The starting design was a 63-residue minibinder that lay with its second helix and second strand against a peptidase A2 domain-containing protein from Acidimicrobiales. All structures and outcomes here were computed, so each verdict reflects a prediction about the interface and not a measured affinity.

Target sequence, possibly one domain of the protein: MPPTWEYPHEDLGEPVHVDGSPVLRPVVPLIVTAGMPAVLGVIDSGSPISVANADLFALLGIDIDLDQPAYGIPLSVGGGFERTPVFLVDLELRPPAGIDQANARWSLHLGARRRWRLPFAVLLGQRGWFDSFPTRIDATSSTVELPGSAAARK

Starting binder sequence: MDDDDSDRLSEEITIDTSDAAKFRELLLEYLRDVAGLDPEDRRFVINIRRNDDGSLHVRVRVR

Predicted structure:
């Protein structure tokens, strides 16, 4: 029976504080390109879709045809709508420290957002994360958990 | 650098290229040769942002 994969929430350096303390974010480490350091994905159950920094696709070698997105979505940006190209991509989730399992590789639809200014690389929403990984988010213990069996099936 | 590992060390660099293979080469060279860090260390995470002049700002955190 594979162990639970448990990740700590992290301080991303965002300017939001409550009672003098930073608000920690539920994050997971994602491998985009073998041999490179991981990027951070934020787990967001309030997001219907998953999106990423568009420069991630171009520079870290996500294997996609940038001229042929799977589809486009209109997203609201500063009082207007922009079409966000969406690609079917593979990512790898690195297991937590101390877990002796392989990275979990899975396919997801990922929107490419330009002019990304956020202190993380990927926003992992309902489509893309939660439809692939049963997930428990616990702000009182500052943890994100998923079953190791769900990661192993990838 | 053998004290508290949480967010204690961060490096920031600017890389001026649009070529993905060159970007990766320059980043790895910086981490290994300038910062003296192992790019495969599981504690590392990076975040990439494109500057207004087209260059790339990379923040590397050791956790």
């Amino acid at each position: 029976m594979p162990p639970t994969w448990e990740y700590p929430h992290e301080d991303l350096g965002e300017p939001v504080h409550v009672d003098g303390s930073p608000v920690l974010r539920p994050v997971v480490p994602l491998i985009v390109t073998a041999g490179m350091p991981a990027v951070l994905g934020v787990i967001d159950s309030g997001s219907p879709i998953s999106v990423a920094n568009a420069d991630l696709f171009a520079l870290l070698g996500i294997d996609i045809d940038l001229d042929q997105p799977a589809y486009g979505i209109p997203l609201s940006v500063g009082g207007g709508f922009e079409r966000t190209p969406v690609f079917l991509v593979d990512l790898e989730l690195r297991p937590p420290a101390g877990i002796d399992q392989a990275n979990a590789r899975w396919s997801l639809h990922l929107g490419a957002r330009r002019r990304w200014r956020l202190p993380f690389a990927v926003l992992l929403g309902q489509r893309g994360w939660f439809d692939s990984f049963p997930t428990r988010i616990d702000a009182t213990s500052s943890t994100v958990e998923l079953p190791g069996s769900a990661a192993a099936r990838k | 650098m053998d004290d508290d590992d949480s967010d204690r060390l961060s490096e920031e660099i600017t890389i001026d290229t649009s070529d993905a293979a060159k970007f990766r080469e320059l980043l790895l060279e910086y981490l290994r040769d300038v910062a003296g860090l192992d790019p495969e260390d599981r504690r590392f995470v990076i975040n990439i942002r494109r500057n207004d002049d087209g260059s790339l700002h990379v923040r590397v955190r050791v956790r």

On the binder's helix, Ala20 and Phe23 rested on target Leu59, Arg24, Leu27 and Leu28 on Met36, and Leu31 on Pro37. Along its strand, Ile46, Asn47 and Ile48 hydrogen-bonded to target Ala38, Leu118 and Asn53, respectively. Salt bridges joined binder Arg50, Asp52 and Arg63 to target Asp55, Arg117 and Glu10. Each mutation was made on the best design so far, called the reference, which changed only when a step improved on it.

Step 1 was Arg43Ile, at a binder loop residue with no lasting target contact. Against the reference, it was predicted to leave a far poorer binder. The isoleucine settled on target Pro37 and the binder shifted, with its Leu28 leaving target Met36 and its Arg42 no longer resting on target Arg94. A hydrophobic group here may have drawn the loop into a less favorable arrangement.

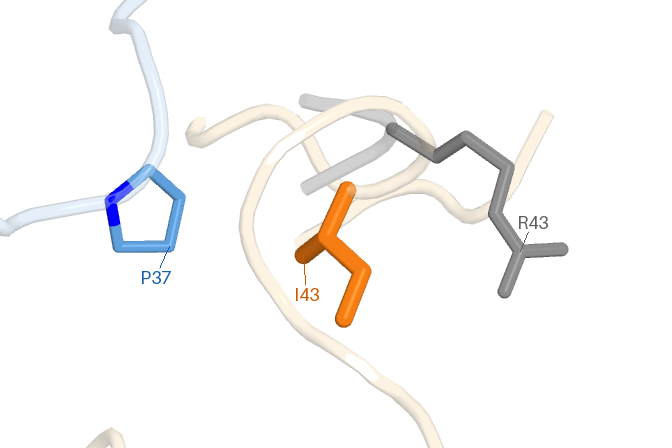
Arg43Ile beside target Pro37, with the old side chain in gray, the new one in orange and the target in blue. These views use one predicted model apiece and draw its polar contacts as dashes; a bond that most other predictions lack is treated as absent in the text.

Step 2 was Arg42Val. This loop arginine had lain against target Arg94, bonded to it through its own backbone, and hydrogen-bonded to the backbone of Pro95. The mutation left the predicted hold on the target looser. Valine traded those contacts for target Pro37, and in the shifted pose binder Val45 and Ile46 lost their packing. Releasing the loop from Arg94 probably unsettled the adjoining strand.

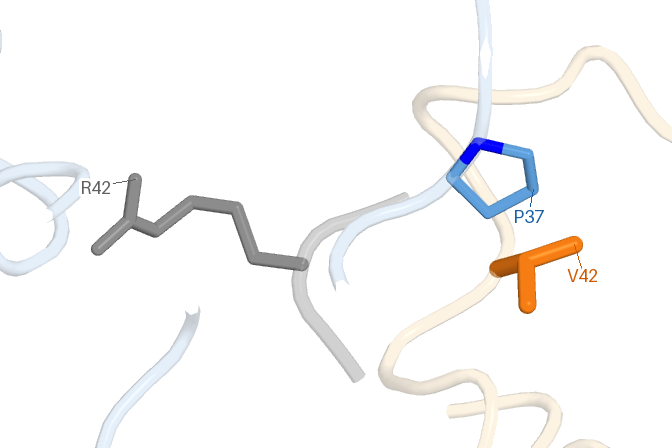
Arg42Val and target Pro37, with the old binder overlaid on the new pose.

Step 3, Ala20Gly, removed a methyl group from the binder's helix where it met target Leu59. When it was modeled, the complex was essentially unaffected. Glycine only grazed target Ala58 and Leu59, while binder Arg24 gained contact with target Leu60, which may have offset the small loss.

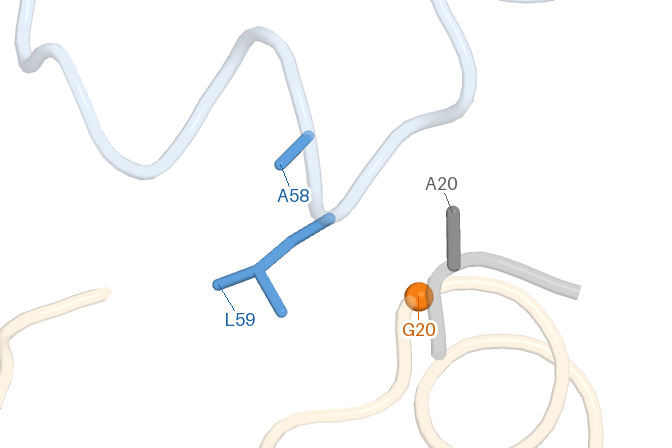
Ala20Gly with target Ala58 and Leu59.

Step 4 was Glu40Pro, at a binder loop position that made no consistent contact. The computed binding verdict was steady. Proline also stayed clear of the target. Binder Arg24 gained contacts along target Ala58 to Leu60 while binder Arg42 and Arg50 lost some of theirs, so the loop seemed to accept a more rigid residue without profiting from it.

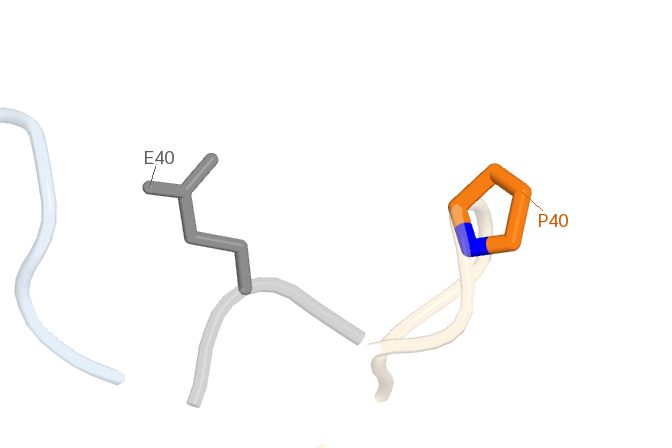
Glu40Pro, with the old binder overlaid on the new pose and no target residue near enough to draw.

Step 5 was Asn47Val, in the binder's second strand. The asparagine had hydrogen-bonded to the backbone of target Leu118 and lain against Pro119 and Phe120. The prediction was a worse binder. Valine kept only Pro119, and binder Arg49 and Arg63 lost packing too. A branched, nonpolar side chain cannot supply that hydrogen bond, and it probably fitted the site less well.

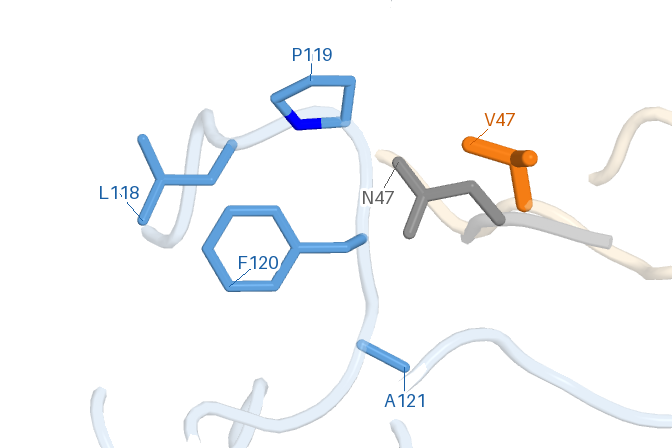
Asn47Val with target Leu118, Pro119, Phe120 and Ala121.

Step 6 was Arg63Leu, at the binder's C-terminus, where arginine had rested on target Glu10 and formed a salt bridge with it. The variant was predicted to bind better and became the reference. Leucine still lay against Glu10, and binder Glu40 now reached target Gly35. An exposed salt bridge often contributes little, because water competes for both charges and a flexible side chain must be held still. Leucine may have offered the packing at lower cost.

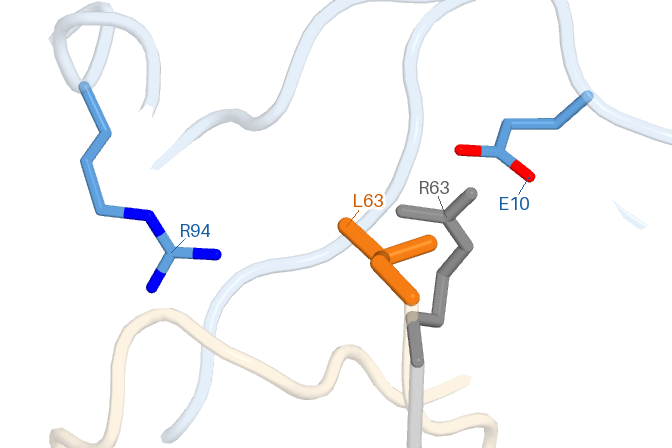
Arg63Leu with target Glu10 and Arg94.

Step 7 was Leu56Ile, in the binder's third strand, which in the new reference touched target Leu59 through this leucine. It was predicted to leave binding unchanged. Isoleucine kept the contact, and binder Ile48 moved from target Leu60 to Leu59. Either isomer apparently served this hydrophobic patch.

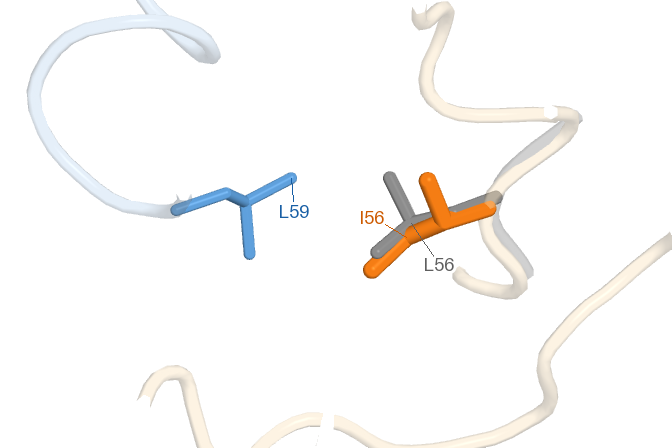
Leu56Ile beside target Leu59.

Step 8 was Phe44Val, in the binder's second strand, where the ring had rested on target Pro37. It left the modeled hold tighter and was carried forward with Arg63Leu. Valine maintained the contact, and binder Pro39 joined it on Pro37. The smaller side chain, which is also well suited to a strand, may have let the preceding loop close around the target's proline.

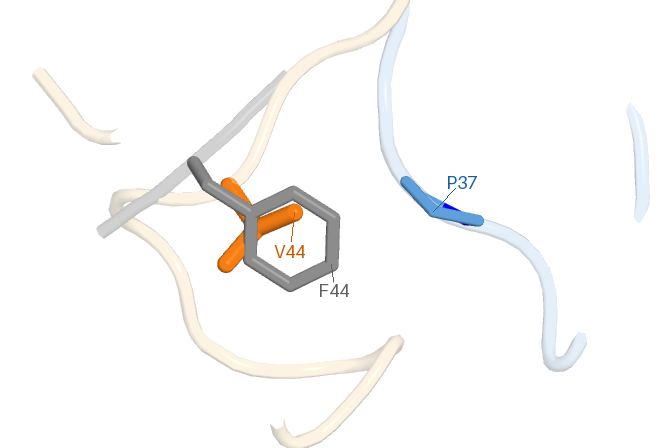
Phe44Val beside target Pro37.

Step 9 was Val45Asn, replacing a binder strand residue that sat on target Ala38 and Leu40. In the model, the stability of the complex was about the same. The pose shifted, and asparagine hydrogen-bonded to the backbones of target Leu12 and Pro119 while touching Leu12 and Phe120. Binder Pro39 and Ile46 came off target Pro37, so new polar contacts seem to have roughly paid for lost packing.

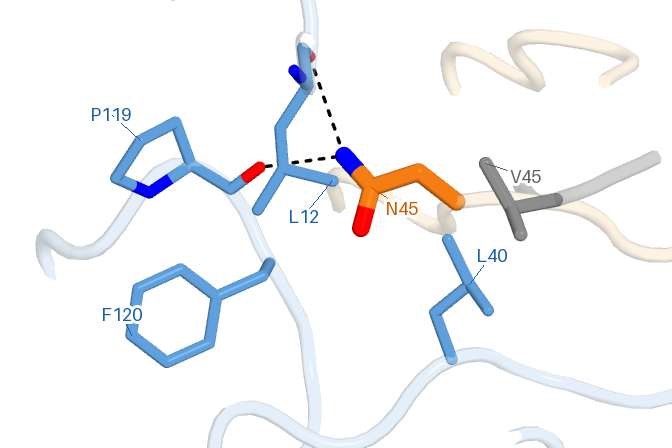
Val45Asn with target Leu12, Leu40, Pro119 and Phe120, the old binder overlaid on the new pose.

Step 10 was Asn47Trp, at the binder asparagine that engaged target Leu118, Pro119 and Phe120. The predicted verdict was that binding worsened. Tryptophan retained both the hydrogen bond and the packing, and binder Arg42 and Arg50 gained hydrogen bonds, so the contacts did not explain the loss. Taken with valine, the result suggested that the site preferred a compact polar residue, and that the hydrogen bond alone was not enough.

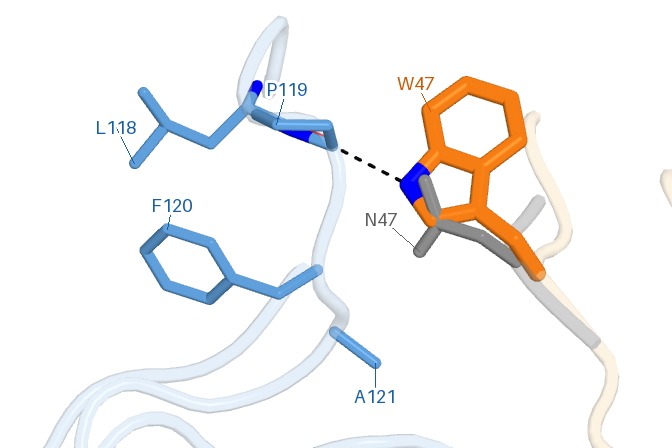
Asn47Trp with target Leu118, Pro119, Phe120 and Ala121.

Step 11 was Arg42Ala. In this reference, the binder's arginine leaned on target Arg94 and bonded to it through the binder backbone. No change in binding was predicted. Alanine kept that bond and added a backbone pairing with target Ala38. As the pose shifted, binder Glu40 and Asp41 also bonded to Arg94, while binder Pro39, Val45 and Ile46 lost packing. The backbone link, which valine had lost, probably mattered more than the long side chain.

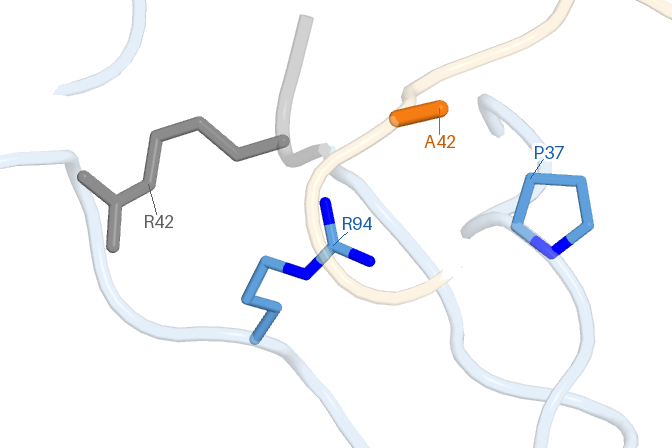
Arg42Ala with target Pro37 and Arg94, the old binder overlaid on the new pose.

Step 12 was Leu31Ile, where the binder's helix met target Pro37. The variant was expected to bind about equally well. Isoleucine lay on the same proline and no other contact changed, suggesting that the position of the branch mattered little here.

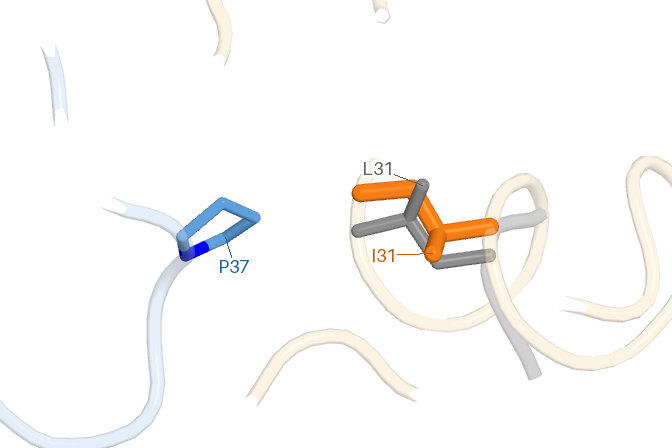
Leu31Ile beside target Pro37.

Step 13, Arg42Glu, reversed the charge of the binder residue lying against target Arg94. It was predicted to leave the binder on a par with the reference. Glutamate preserved the backbone bond and the packing, and also touched target Ala97. Replacing a like charge with an opposite one brought no evident gain, again pointing to the backbone as the useful part.

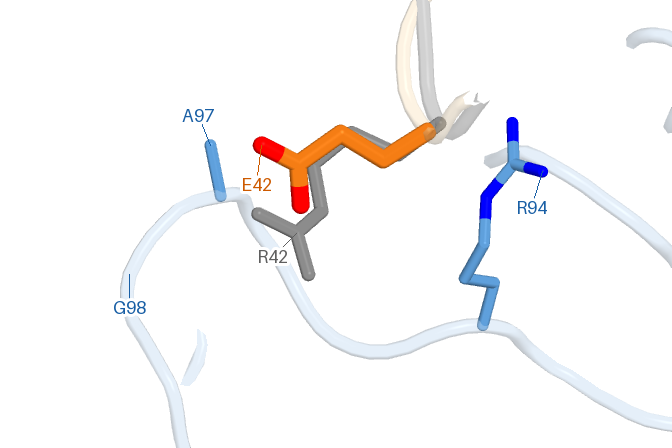
Arg42Glu with target Arg94, Ala97 and Gly98.

Step 14, Arg42Thr, put a small, branched residue at that same contact with target Arg94. It left the computed hold as it was. In a shifted pose, threonine touched target Pro37, and its backbone bonded to Ala38 and Arg94. Threonine resembles valine in shape, and both variants lost strand packing, but only threonine kept the Arg94 bond. That may explain the difference, although the two were made on different references.

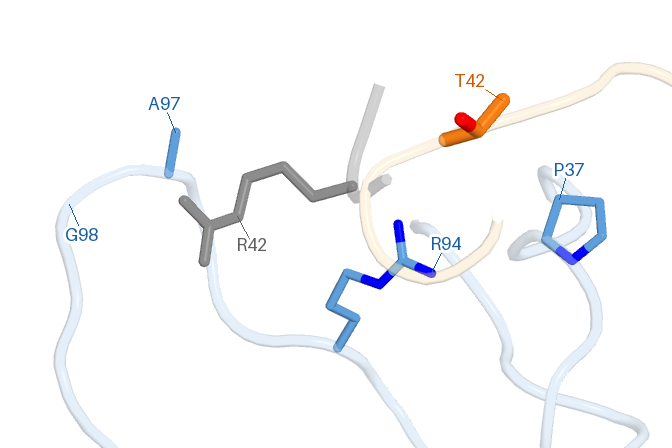
Arg42Thr with target Pro37, Arg94, Ala97 and Gly98.

Step 15 was Leu27Lys, at a binder helix residue that by now only brushed target Met36. When it was modeled, the complex was strongly destabilized. Lysine lay against target Gly35, binder Arg24 and Leu28 came off Met36, and binder Pro39 left target Pro37. New contacts from binder Leu26 and Leu28 did not compensate. The leucine may have helped seat the helix, a role poorly suited to a charged side chain in hydrophobic surroundings.

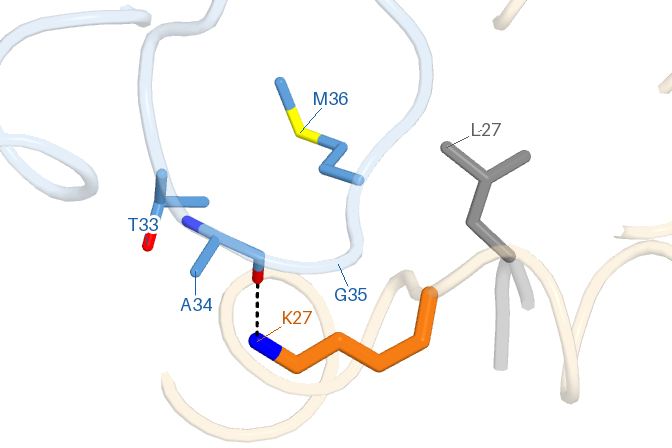
Leu27Lys with target Thr33, Ala34, Gly35 and Met36, the old binder overlaid on the new pose.

Step 16 was Arg49Asp, at a binder strand residue that lay against target Arg117 despite their shared positive charge. The predicted verdict was steady binding. Aspartate formed a salt bridge with Arg117, but the pose shifted, and binder Pro39, Arg42 and Val45 lost packing as the loop gained backbone bonds to target Arg94. Any benefit from the charge pair was perhaps spent in that rearrangement.

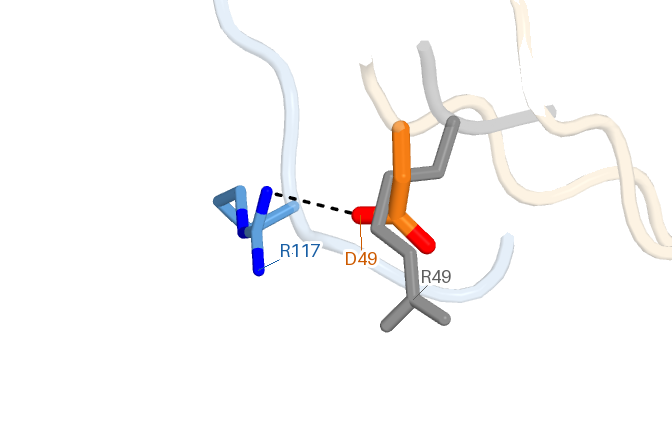
Arg49Asp and target Arg117, with the old binder overlaid on the new pose.

Step 17 repeated Leu56Ile at the contact with target Leu59, this time in a binder carrying Phe44Val. The variant was predicted to bind about as well as the reference. Isoleucine stayed on Leu59, and binder Ile48 picked up target Asp55 and Leu59. The two isomers thus appeared interchangeable in both backgrounds.

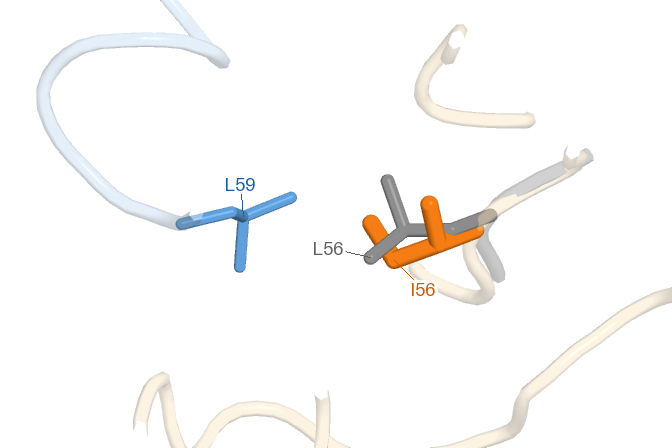
Leu56Ile with target Leu59.

Step 18 was Arg43Trp, at a binder loop residue in only glancing contact with target Arg94. Against the reference, it was predicted to give a much poorer binder. Tryptophan moved onto target Pro37. Although the strand gained contacts, binder Pro39 and Glu40 lost target Pro37 and Gly35, and binder Arg42 lost its backbone bond to Arg94. As with isoleucine, a hydrophobic residue here seemed to take up the proline at the expense of neighboring contacts.

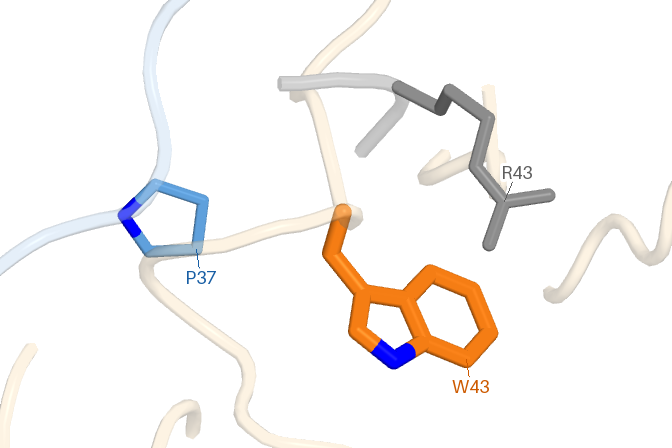
Arg43Trp and target Pro37, with the old binder overlaid on the new pose.

Step 19 was Arg59Trp, in the binder's third strand, where arginine had just reached target Leu12. It left the predicted hold far looser. Tryptophan found no stable partner on the target. Binder Asn47 exchanged its packing on target Pro119 and Phe120 for new hydrogen bonds, and binder Glu40 left target Gly35. The harm was probably indirect, perhaps from the bulky ring disturbing the neighboring strand.

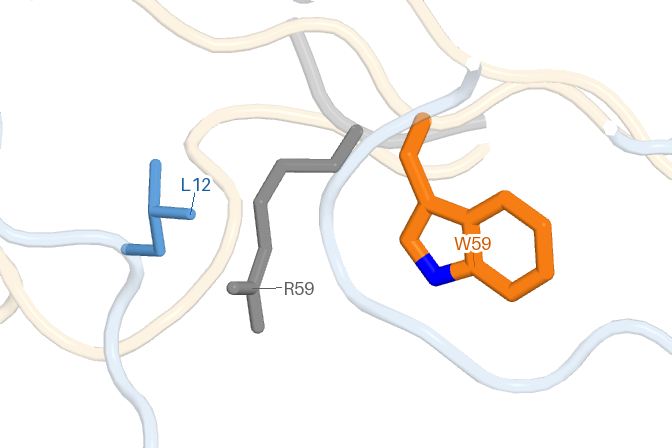
Arg59Trp with target Leu12.

The best design overall was the reference set at step 8, Phe44Val/Arg63Leu. It was predicted to bind better than the starting design, and its interface was modeled with confidence.

Final binder sequence: MDDDDSDRLSEEITIDTSDAAKFRELLLEYLRDVAGLDPEDRRVVINIRRNDDGSLHVRVRVL

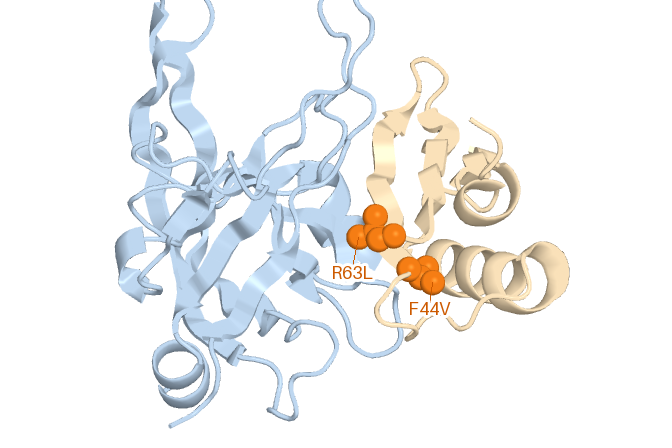
The whole final complex, with the target in pale blue, the binder in pale orange and the Phe44Val/Arg63Leu side chains as orange spheres.

The predictions favored a binder whose second strand ran along the target, with backbone hydrogen bonds from Ile46 to target Ala38 and from Ile48 to target Asn53. Compact, polar Asn47 suited target Leu118 to Phe120 better than valine or tryptophan. Around the strand, binder Leu31, Pro39, Val44 and Ile46 enclosed target Pro37, Arg24 and Leu28 covered target Met36, and Ala20, Phe23 and Leu56 met target Leu59. Valine was preferred to phenylalanine at binder position 44 and leucine to arginine at 63, while leucine and isoleucine served equally at 31 and 56.

Binder position 42 accepted varied side chains in the models where its backbone still bonded to target Arg94. Opposite charges at binder positions 42 and 49 brought no predicted gain, and the salt bridges of binder Arg50 and Asp52 were present in the final design but never tested by mutation. The predictions most strongly disfavored hydrophobic residues at binder position 43, lysine at 27 and tryptophan at 59, all places where the replaced residue had little direct contact with the target.